# Antibody Fv variants against a Roseobacteraceae thermonuclease family protein

The target was a thermonuclease family protein from Roseobacteraceae, possibly a single domain of it.

Target sequence: MVDGDTLWLGRIKVRLNGIDAPERGQPRFAAATRALRDVTRGQVVTRRLNGEKSYDRYIGSCFVGSVDVAAFVIASGNALDCARYSGGRYRSLETQEARRYITQAPYC

Starting Fv, numbered sequentially along each chain: VH: QVQLQQSDAELVKPGASVKISCKASGYTFTDDYMHWAKQKPEQGLEWIGYIDPGNGKTKYNEKFKGKATLTADKSSSTAYMQLNSLTSEDSAVYFCKRGGSDHWGQGTTLTVSS VL: DIQMTQSPASLSVSVGETVTITCRASENIGYELAWYQQKQGKSPQLLVYAADSLLDGVPSRFSGSGSGTQYSLKINSLQSEDFGSYYCQHQYRYPLTFGGGTRLEIK

Predicted starting complex, target first:
């Protein structure tokens, strides 16, 4: 695990598209990182990469069965929709707690 | 290499204002918030607030509202903190810090003396 | 606002000793706790984040622990470069308050 919107899958690092989880040093970073770990821990994680890279990360979506991992993290109160890259896909899943405590990244 | 270069130490009189700068290099300035902290000698650190350098939106510790004003200039990749109505209680070292990572400016010492 | 109570305020120890510094939060902050080291005249440097995660490059003699309201930073087999000041900071919600600091001095 790297943080609440980025994870290792084997030897590649995947940035979950359209989700904004707290970065290290921001409020609730640990909770978000743990949420991503918990939904993926001990599970088969499938990936759908969109061919883009951001520095050292591939961009895409990850699934546990039919569950979109990014959607789970947002719905658990641990991240926000990043509309610039999601088109608003996850906005309805945001919790009041997440909107209260998480400061959205400037690029969203 | 990420660097945050702060302006030089300031010696000022009570009642004056000062503007401390923090020039960022080695990353995209508008990708992260810029935070500011105060440290008095032999005392702990206090978080002052942050600024979104892309749109100028700020958040302040209530303790510093009215005292500090945060601004940013995208064209020069520089964040600023203005401190108004200075008193001896404002004498401190002030740091800028990149949000999302452990990169700090070197600190700017402010001395308010009559 | 969440208050962070850090102890001890100062500690005089010898190289090779084991040191424990503690931080108490005025309310449950889960694992949202960072530890910084600061050498005199320098900016703070992150050691531990998320209560127990060590920043890459930090020596393994440093370890963080705790959750809820009680946290500790432990330094095993203290080295001469470890002297300086240490601060905890909660990262649960704004404002991000720091503990009062611990000055670690050579005996």
């Amino acid at each position: 695990m790297v943080d609440g919107d980025t994870l290792w899958l084997g030897r590649i690092k995947v940035r979950l598209n359209g989700i904004d989880a707290p970065e290290r040093g921001q409020p609730r970073f640990a909770a978000a990182t743990r949420a991503l770990r918990d939904v993926t821990r001990g599970q088969v994680v499938t990936r759908r990469l969109n061919g883009e890279k951001s520095y050292d990360r591939y961009i895409g979506s990850c699934f546990v069965g039919s569950v979109d991992v990014a959607a789970f993290v947002i719905a658990s109160g641990n991240a926000l929709d990043c509309a610039r890259y999601s088109g608003g896909r996850y906005r309805s899943l945001e919790t009041q707690e997440a909107r209260r405590y998480i400061t959205q990244a400037p690029y969203c | 290499q990420v660097q945050l270069q702060q302006s030089d130490a300031e010696l000022v009189k009570p009642g004056a204002s000062v503007k401390i700068s923090c020039k960022a290099s080695g990353y995209t300035f508008t990708d992260d918030y810029m935070h500011w902290a105060k440290q008095k000698p032999e005392q702990g650190l206090e978080w002052i607030g942050y600024i979104d350098p892309g749109n100028g939106k700020t958040k302040y510790n209530e303790k510093f509202k009215g005292k500090a004003t945060l601004t940013a200039d995208k064209s020069s990749s520089t964040a600023y903190m203005q401190l108004n109505s200075l008193t001896s209680e404002d004498s401190a070292v002030y740091f800028c810090k990149r949000g999302g990572s452990d990169h700090w400016g070197q600190g700017t010492t402010l001395t308010v003396s009559s | 606002d969440i208050q962070m109570t850090q102890s001890p305020a100062s500690l005089s120890v010898s190289v090779g000793e084991t040191v424990t510094i503690t931080c108490r939060a005025s309310e449950n902050i889960g694992y949202e706790l960072a530890w910084y080291q600061q050498k005199q005249g320098k900016s703070p440097q992150l050691l531990v984040y998320a209560a127990d995660s060590l920043l890459d490059g930090v020596p393994s003699r440093f370890s963080g622990s705790g959750s809820g309201t009680q946290y500790s930073l432990k330094i095993n087999s203290l080295q001469s470069e470890d002297f300086g000041s240490y601060y905890c900071q909660h990262q649960y919600r704004y404002p991000l308050t720091f503990g009062g600091g611990t000055r670690l001095e050579i005996k």

All structures and outcomes described here came from computational prediction rather than measurement, and real binding may differ.

## 1. Light p.Tyr92Asp

Light Tyr92, in CDR-L3, lay against target Arg28. Its replacement with aspartate gave a large predicted loss relative to the starting design, and the variant could not be placed reliably on the target. A negative charge might seem suited to arginine, but it probably could not substitute for the broad face of the ring.

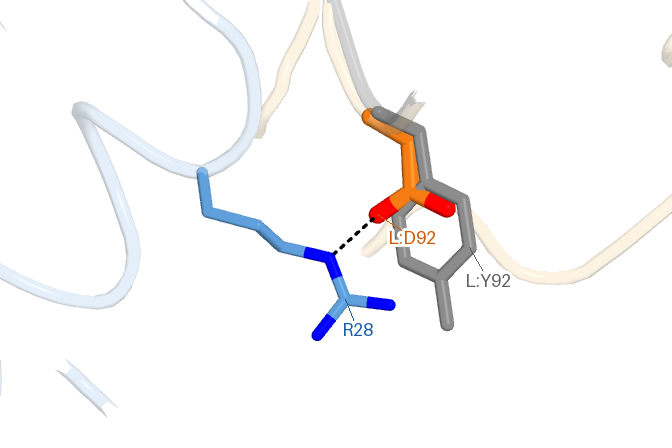
Light p.Tyr92Asp is shown near target Arg28, with the old side chain gray, the new one orange and target residues blue. Dashes in these pictures mark polar contacts in a single prediction; the text counts only contacts that most of the models share.

## 2. Heavy p.Tyr33Ile / light p.Tyr92Val

Heavy Tyr33, in CDR-H1, rested on target Thr103 and Pro106 and hydrogen-bonded to the Gln104 backbone, while light Tyr92 contacted target Arg28. The double variant was far inferior by the score. No dependable complex emerged. Both branched side chains lack the reach and hydroxyl of tyrosine, and either could have been responsible.

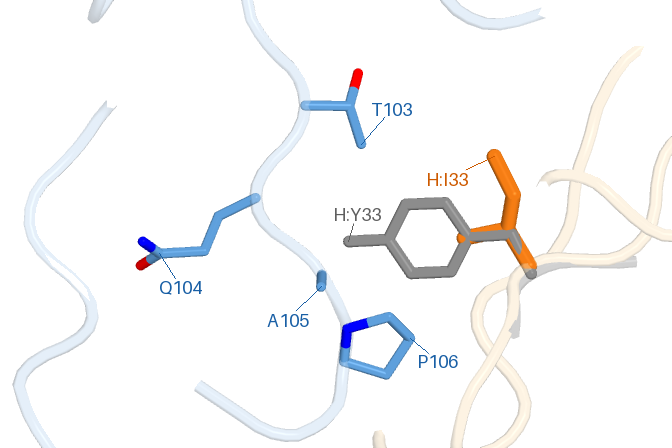
Heavy p.Tyr33Ile is shown with target Thr103, Gln104, Ala105 and Pro106.

## 3. Light p.Tyr92Arg

Arginine took the place of light Tyr92, the ring beside target Arg28. A large predicted loss followed, again with an uncertain binding position. Like charges may have repelled, but the similar result with aspartate suggested that losing the ring was the shared cause.

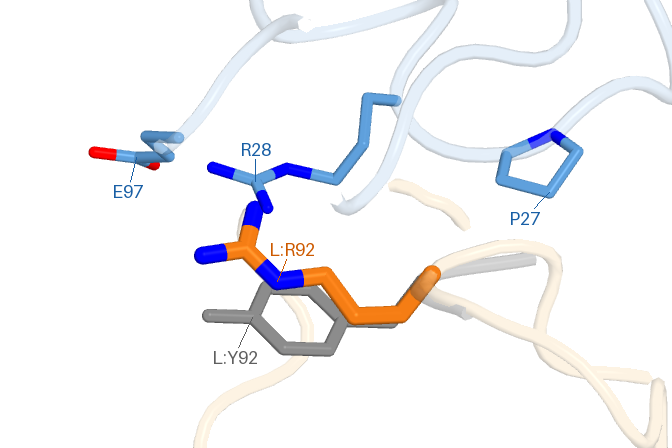
Light p.Tyr92Arg, overlaid on the earlier design's pose, is shown with target Pro27, Arg28 and Glu97.

## 4. Heavy p.Tyr50Gln

Heavy Tyr50, in CDR-H2, only grazed target Thr103. The glutamine variant was superior by the score and became the best design so far. Heavy Gln50 hydrogen-bonded to target Gln26, as did heavy His35 and light Tyr94, and heavy Tyr33 now packed against the same residue. Removing a bulky ring probably made room for Gln26 to settle among polar partners.

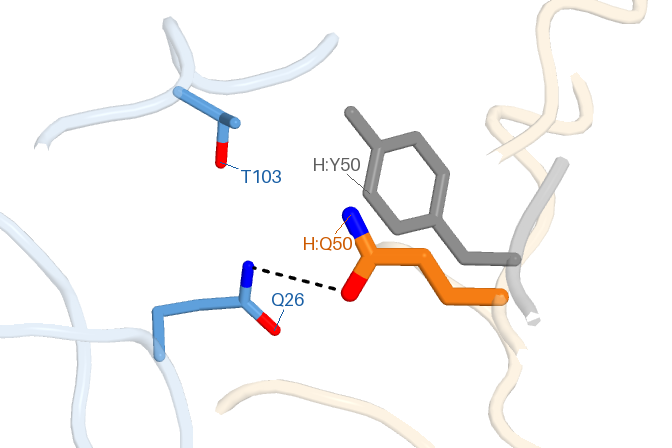
Heavy p.Tyr50Gln is shown with target Gln26 and Thr103.

## 5. Heavy p.Asp32His / light p.Gln91Phe

Heavy Asp32, in CDR-H1, sat close to the similarly charged target Glu23. Light Gln91, in CDR-L3, touched target Gly25 and shared a backbone hydrogen bond with Arg28. Together the replacements produced a predicted gain, and both were carried forward.

Heavy His32 hydrogen-bonded to Glu23, and light Phe91 kept the glutamine's contacts. Light Tyr92 gained hydrogen bonds to Arg28, while light Ala50 lost contact with target Phe29. Relief of charge repulsion was a plausible explanation, although neither replacement was tested alone.

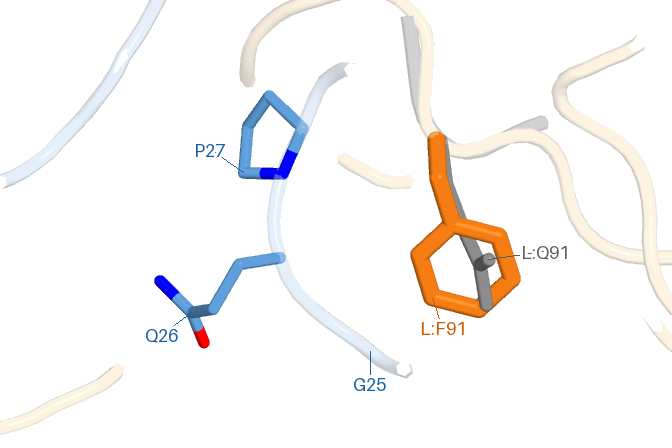
Light p.Gln91Phe is shown with target Gly25, Gln26 and Pro27.

## 6. Heavy p.Tyr33Leu / light p.Tyr94Asp

Heavy Tyr33 contacted target Gln26, Thr103, Pro106 and the Gln104 backbone. Light Tyr94, in CDR-L3, hydrogen-bonded to Gln26 and Thr103 and lay on Pro27. By the score, this variant was far inferior to the best design so far. Its placement was unresolved, perhaps because two rings flanking Gln26 had been removed at once.

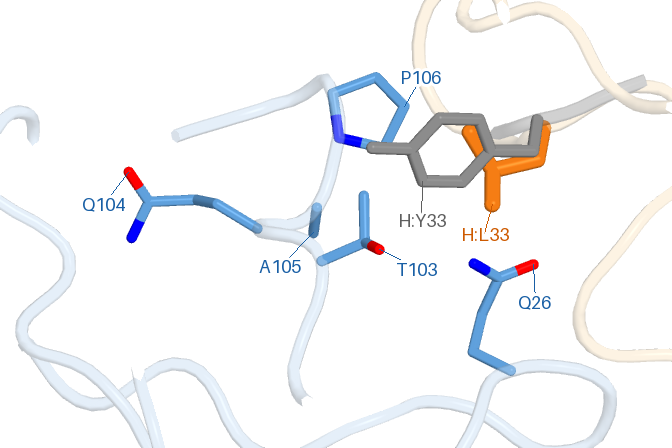
Heavy p.Tyr33Leu, superimposed on the earlier design's pose, is shown with target Gln26 and Thr103 through Pro106.

## 7. Heavy p.Asp52Leu / light p.Tyr94Arg

Heavy Asp52, in CDR-H2, touched target Pro106, and light Tyr94 engaged target Gln26, Pro27 and Thr103. The pair brought a predicted loss. Heavy Leu52 still met Pro106, and light Arg94 retained Gln26 and Pro27 but not the bond to Thr103. Heavy Tyr33 exchanged its contacts with Thr103, Gln104 and Pro106 for target Glu23, suggesting a weakened hold on that loop.

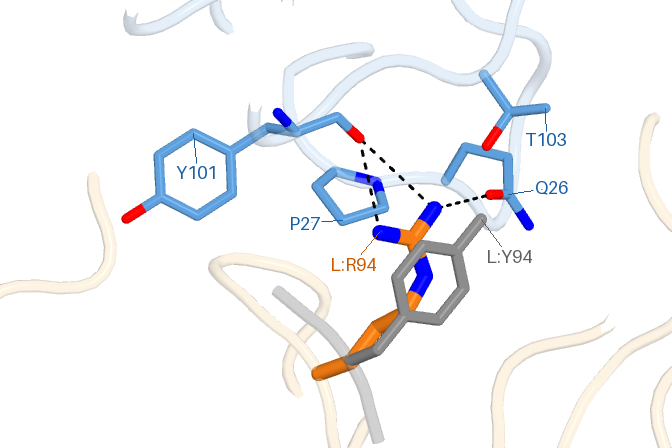
Light p.Tyr94Arg is shown with target Gln26, Pro27, Tyr101 and Thr103.

## 8. Light p.Phe91Trp

Light Phe91 covered target Gly25 and made a backbone hydrogen bond with Arg28. Tryptophan proved inferior by the score. It kept both interactions and reached target Arg24 and Phe29, and light Leu96 met target Pro27, but light Leu46 lost Arg24. The larger ring may have crowded the target loop, offsetting the added contacts.

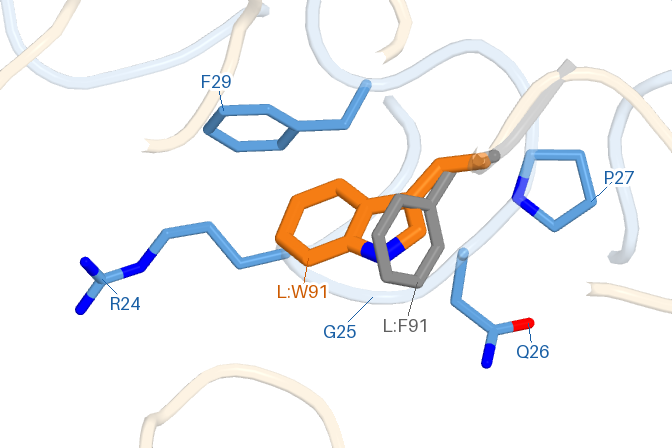
Light p.Phe91Trp is shown with target Arg24 through Pro27 and Phe29.

## 9. Light p.Glu32Asp

Light Glu32, in CDR-L1, packed against target Arg28 and Ala30 and hydrogen-bonded to the backbone of Phe29, Ala30 and Ala31. Shortening it by one methylene caused a large predicted loss. Aspartate gave up the Ala31 bond and the Ala30 packing. Glutamate probably capped the exposed amide groups at the start of this target helix, a role requiring reach as well as charge.

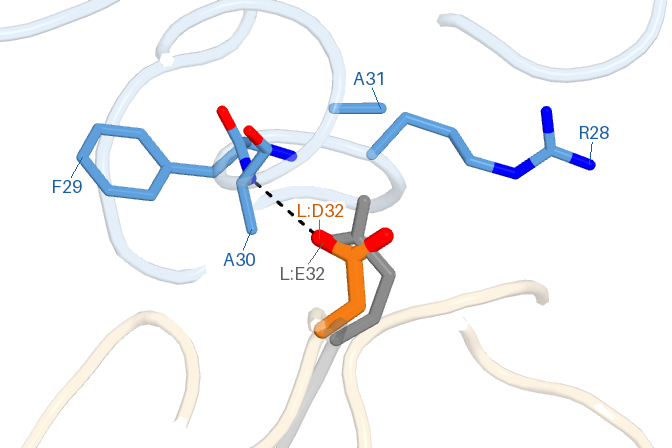
Light p.Glu32Asp is shown with target Arg28, Phe29, Ala30 and Ala31.

## 10. Light p.Leu55Asn / p.Arg93Ile

Light Leu55, in CDR-L2, made marginal contact with target Arg24, and light Arg93, in CDR-L3, leaned on target Tyr101. The combination was inferior by the score. Light Asn55 nevertheless formed a hydrogen bond to Arg24, and light Ile93 still touched Tyr101, so the contacts did not explain the result.

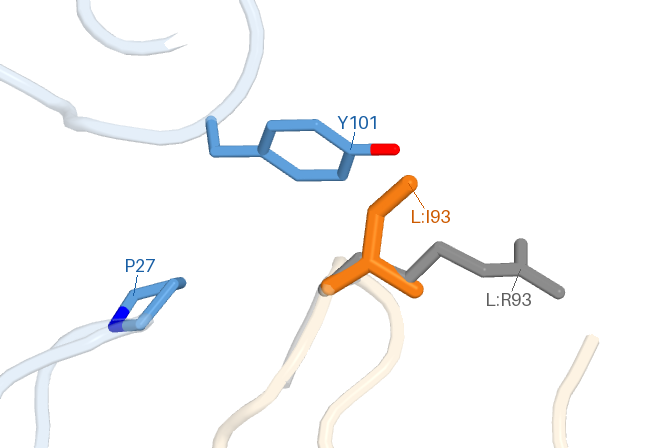
Light p.Arg93Ile is shown with target Pro27 and Tyr101.

## 11. Heavy p.Tyr33Trp / p.Gln50Arg

Heavy Tyr33 bridged target Gln26 and the Thr103 to Pro106 stretch, while heavy Gln50 by now only brushed Gln26 and Thr103. The outcome was a large predicted loss. Heavy Trp33 packed broadly but lacked the hydrogen bond to the Gln104 backbone, and heavy Arg50 merely skimmed Thr103.

Light Ala50 regained target Phe29, but the bonds from heavy His32 to Glu23 and from light Tyr94 to Thr103 disappeared. The two larger side chains may have disturbed the polar network around Gln26.

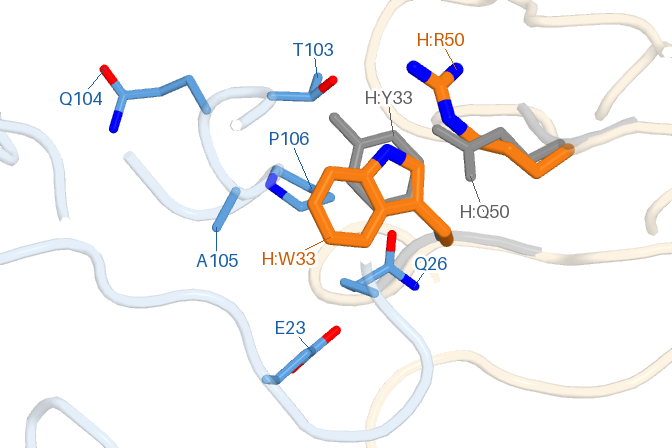
Heavy p.Tyr33Trp / p.Gln50Arg is shown with target Glu23, Gln26 and Thr103 through Pro106.

## 12. Light p.Tyr94Arg

Light Tyr94, which bonded to target Gln26 and Thr103 and rested on Pro27, was now replaced alone. This variant was far inferior by the score, although arginine kept all three contacts. A rigid ring may suit Pro27 better than a flexible, charged chain. The loss exceeded that of variant 7, suggesting that heavy Leu52 had partly compensated there.

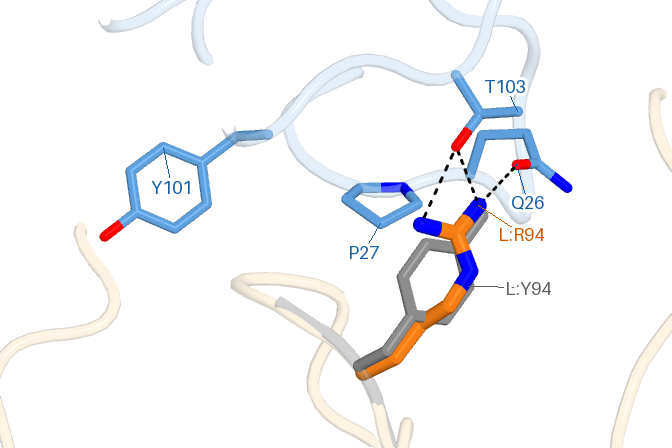
Light p.Tyr94Arg is shown beside target Gln26, Pro27, Tyr101 and Thr103.

## 13. Heavy p.Gly99Thr

Heavy Gly99, in CDR-H3, had little contact with the nearby target Glu23 and Arg24. Threonine yielded a predicted gain and was retained in the best design so far. It hydrogen-bonded to Glu23 and packed against Gly25 and Gln26, probably filling a gap while giving the carboxylate another partner.

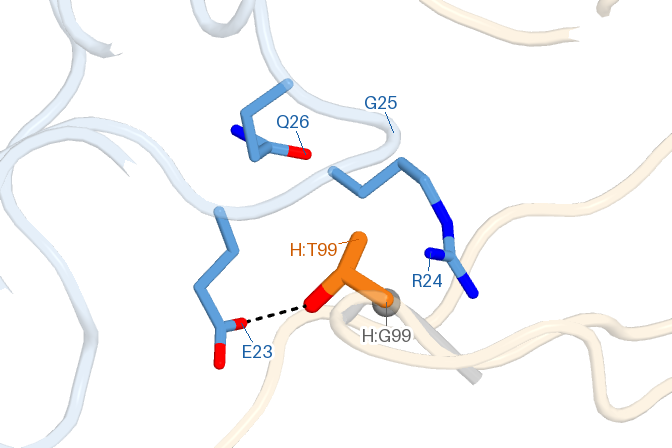
Heavy p.Gly99Thr is shown with target Glu23, Arg24, Gly25 and Gln26.

## 14. Heavy p.Asp31Lys

Heavy Asp31, in CDR-H1, lay against target Tyr107. Reversing its charge left the score essentially unchanged, and the replacement was not kept. Lysine made the same contact, which suggested that charge mattered little here.

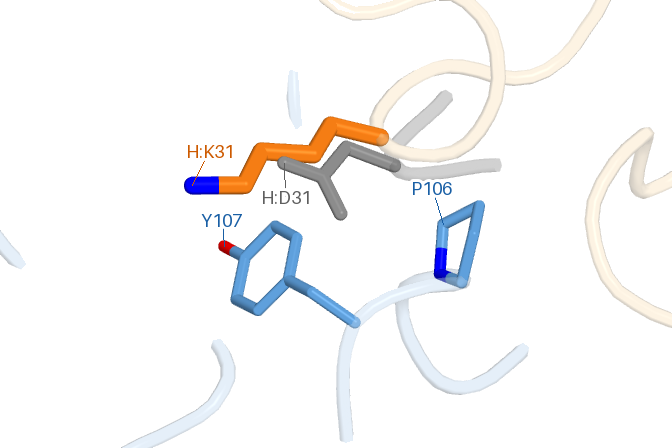
Heavy p.Asp31Lys is shown with target Pro106 and Tyr107.

## 15. Light p.Glu32Met

Light Glu32, which touched target Arg28 and bonded to the backbone of Phe29 through Ala31, was exchanged for methionine. The predicted loss was large, and no trustworthy binding position was found. Methionine has comparable length but no carboxylate. Taken with the aspartate variant, this implied that the helix needed both the reach and the hydrogen-bond acceptors of glutamate.

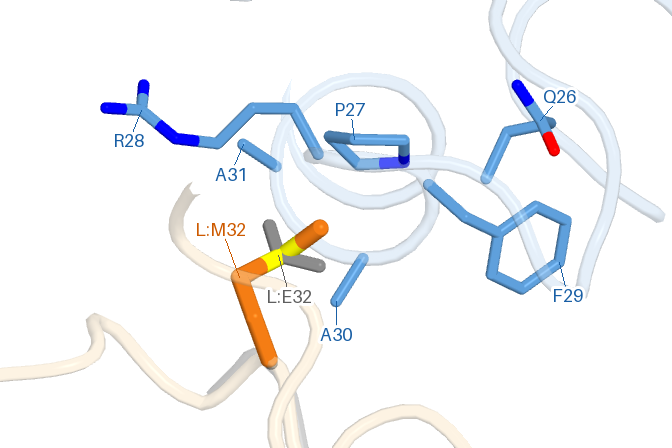
Light p.Glu32Met, laid over the earlier design's pose, is shown with target Gln26 through Ala31.

## 16. Heavy p.Asp52Gly / light p.Arg93Ser

Heavy Asp52 contacted target Pro106, and light Arg93 contacted target Tyr101. With both shortened, the variant was superior by the score, and the pair was kept. Heavy Gly52 scarcely reached Pro106, but heavy Asn55 now packed there and heavy Tyr33 gained target Ala105. Light Ser93 still met Tyr101, while light Tyr92 lost its hydrogen bonds to target Arg28. Smaller side chains may have let the target loop sit closer, though their separate contributions were unknown.

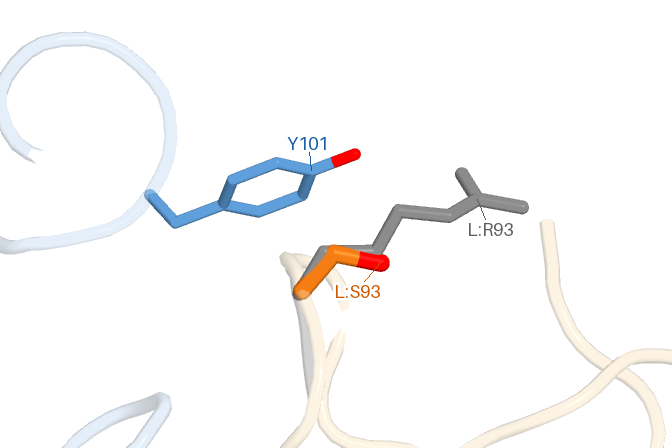
Light p.Arg93Ser is shown with target Tyr101.

## Final design and the preferences of the target

Variant 16 was the best overall, far superior to the start by the score, with a confidently predicted interface. It carried heavy p.Asp32His / p.Tyr50Gln / p.Asp52Gly / p.Gly99Thr and light p.Gln91Phe / p.Arg93Ser.

Final sequence: VH: QVQLQQSDAELVKPGASVKISCKASGYTFTDHYMHWAKQKPEQGLEWIGQIGPGNGKTKYNEKFKGKATLTADKSSSTAYMQLNSLTSEDSAVYFCKRTGSDHWGQGTTLTVSS VL: DIQMTQSPASLSVSVGETVTITCRASENIGYELAWYQQKQGKSPQLLVYAADSLLDGVPSRFSGSGSGTQYSLKINSLQSEDFGSYYCQHFYSYPLTFGGGTRLEIK

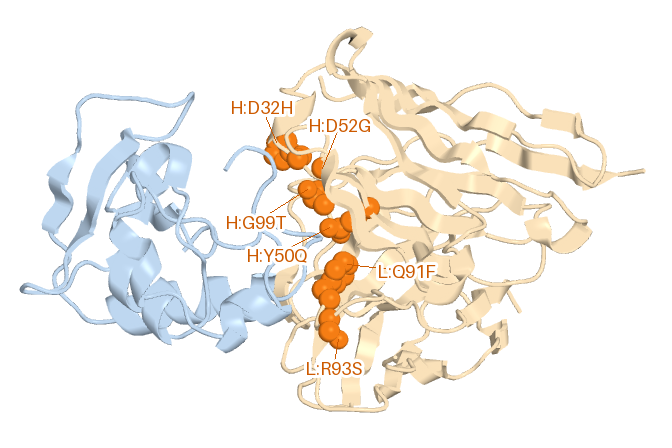
The final complex is shown with the target pale blue, the binder pale orange and side chains differing from the start as orange spheres.

The predictions favored glutamate at light 32 against the target helix beginning at Phe29, tyrosine at light 92 against target Arg28, and tyrosine at light 94 against target Gln26, Pro27 and Thr103. Tyrosine also appeared preferable at heavy 33, beside target Thr103 to Pro106, although it was only ever replaced in pairs.

Around target Glu23 and Gln26, the predictions favored modestly sized polar residues: glutamine at heavy 50, threonine at heavy 99 and histidine at heavy 32, the last introduced together with phenylalanine at light 91. Small residues at heavy 52 and light 93 were favored jointly, and heavy 31 tolerated either charge.

The predictions argued against shortening light Glu32 or making it nonpolar, exchanging the key tyrosines for charged or aliphatic residues, and adding bulk at light 91 or at heavy 33 and 50 together. Extra contacts alone did not ensure a predicted gain.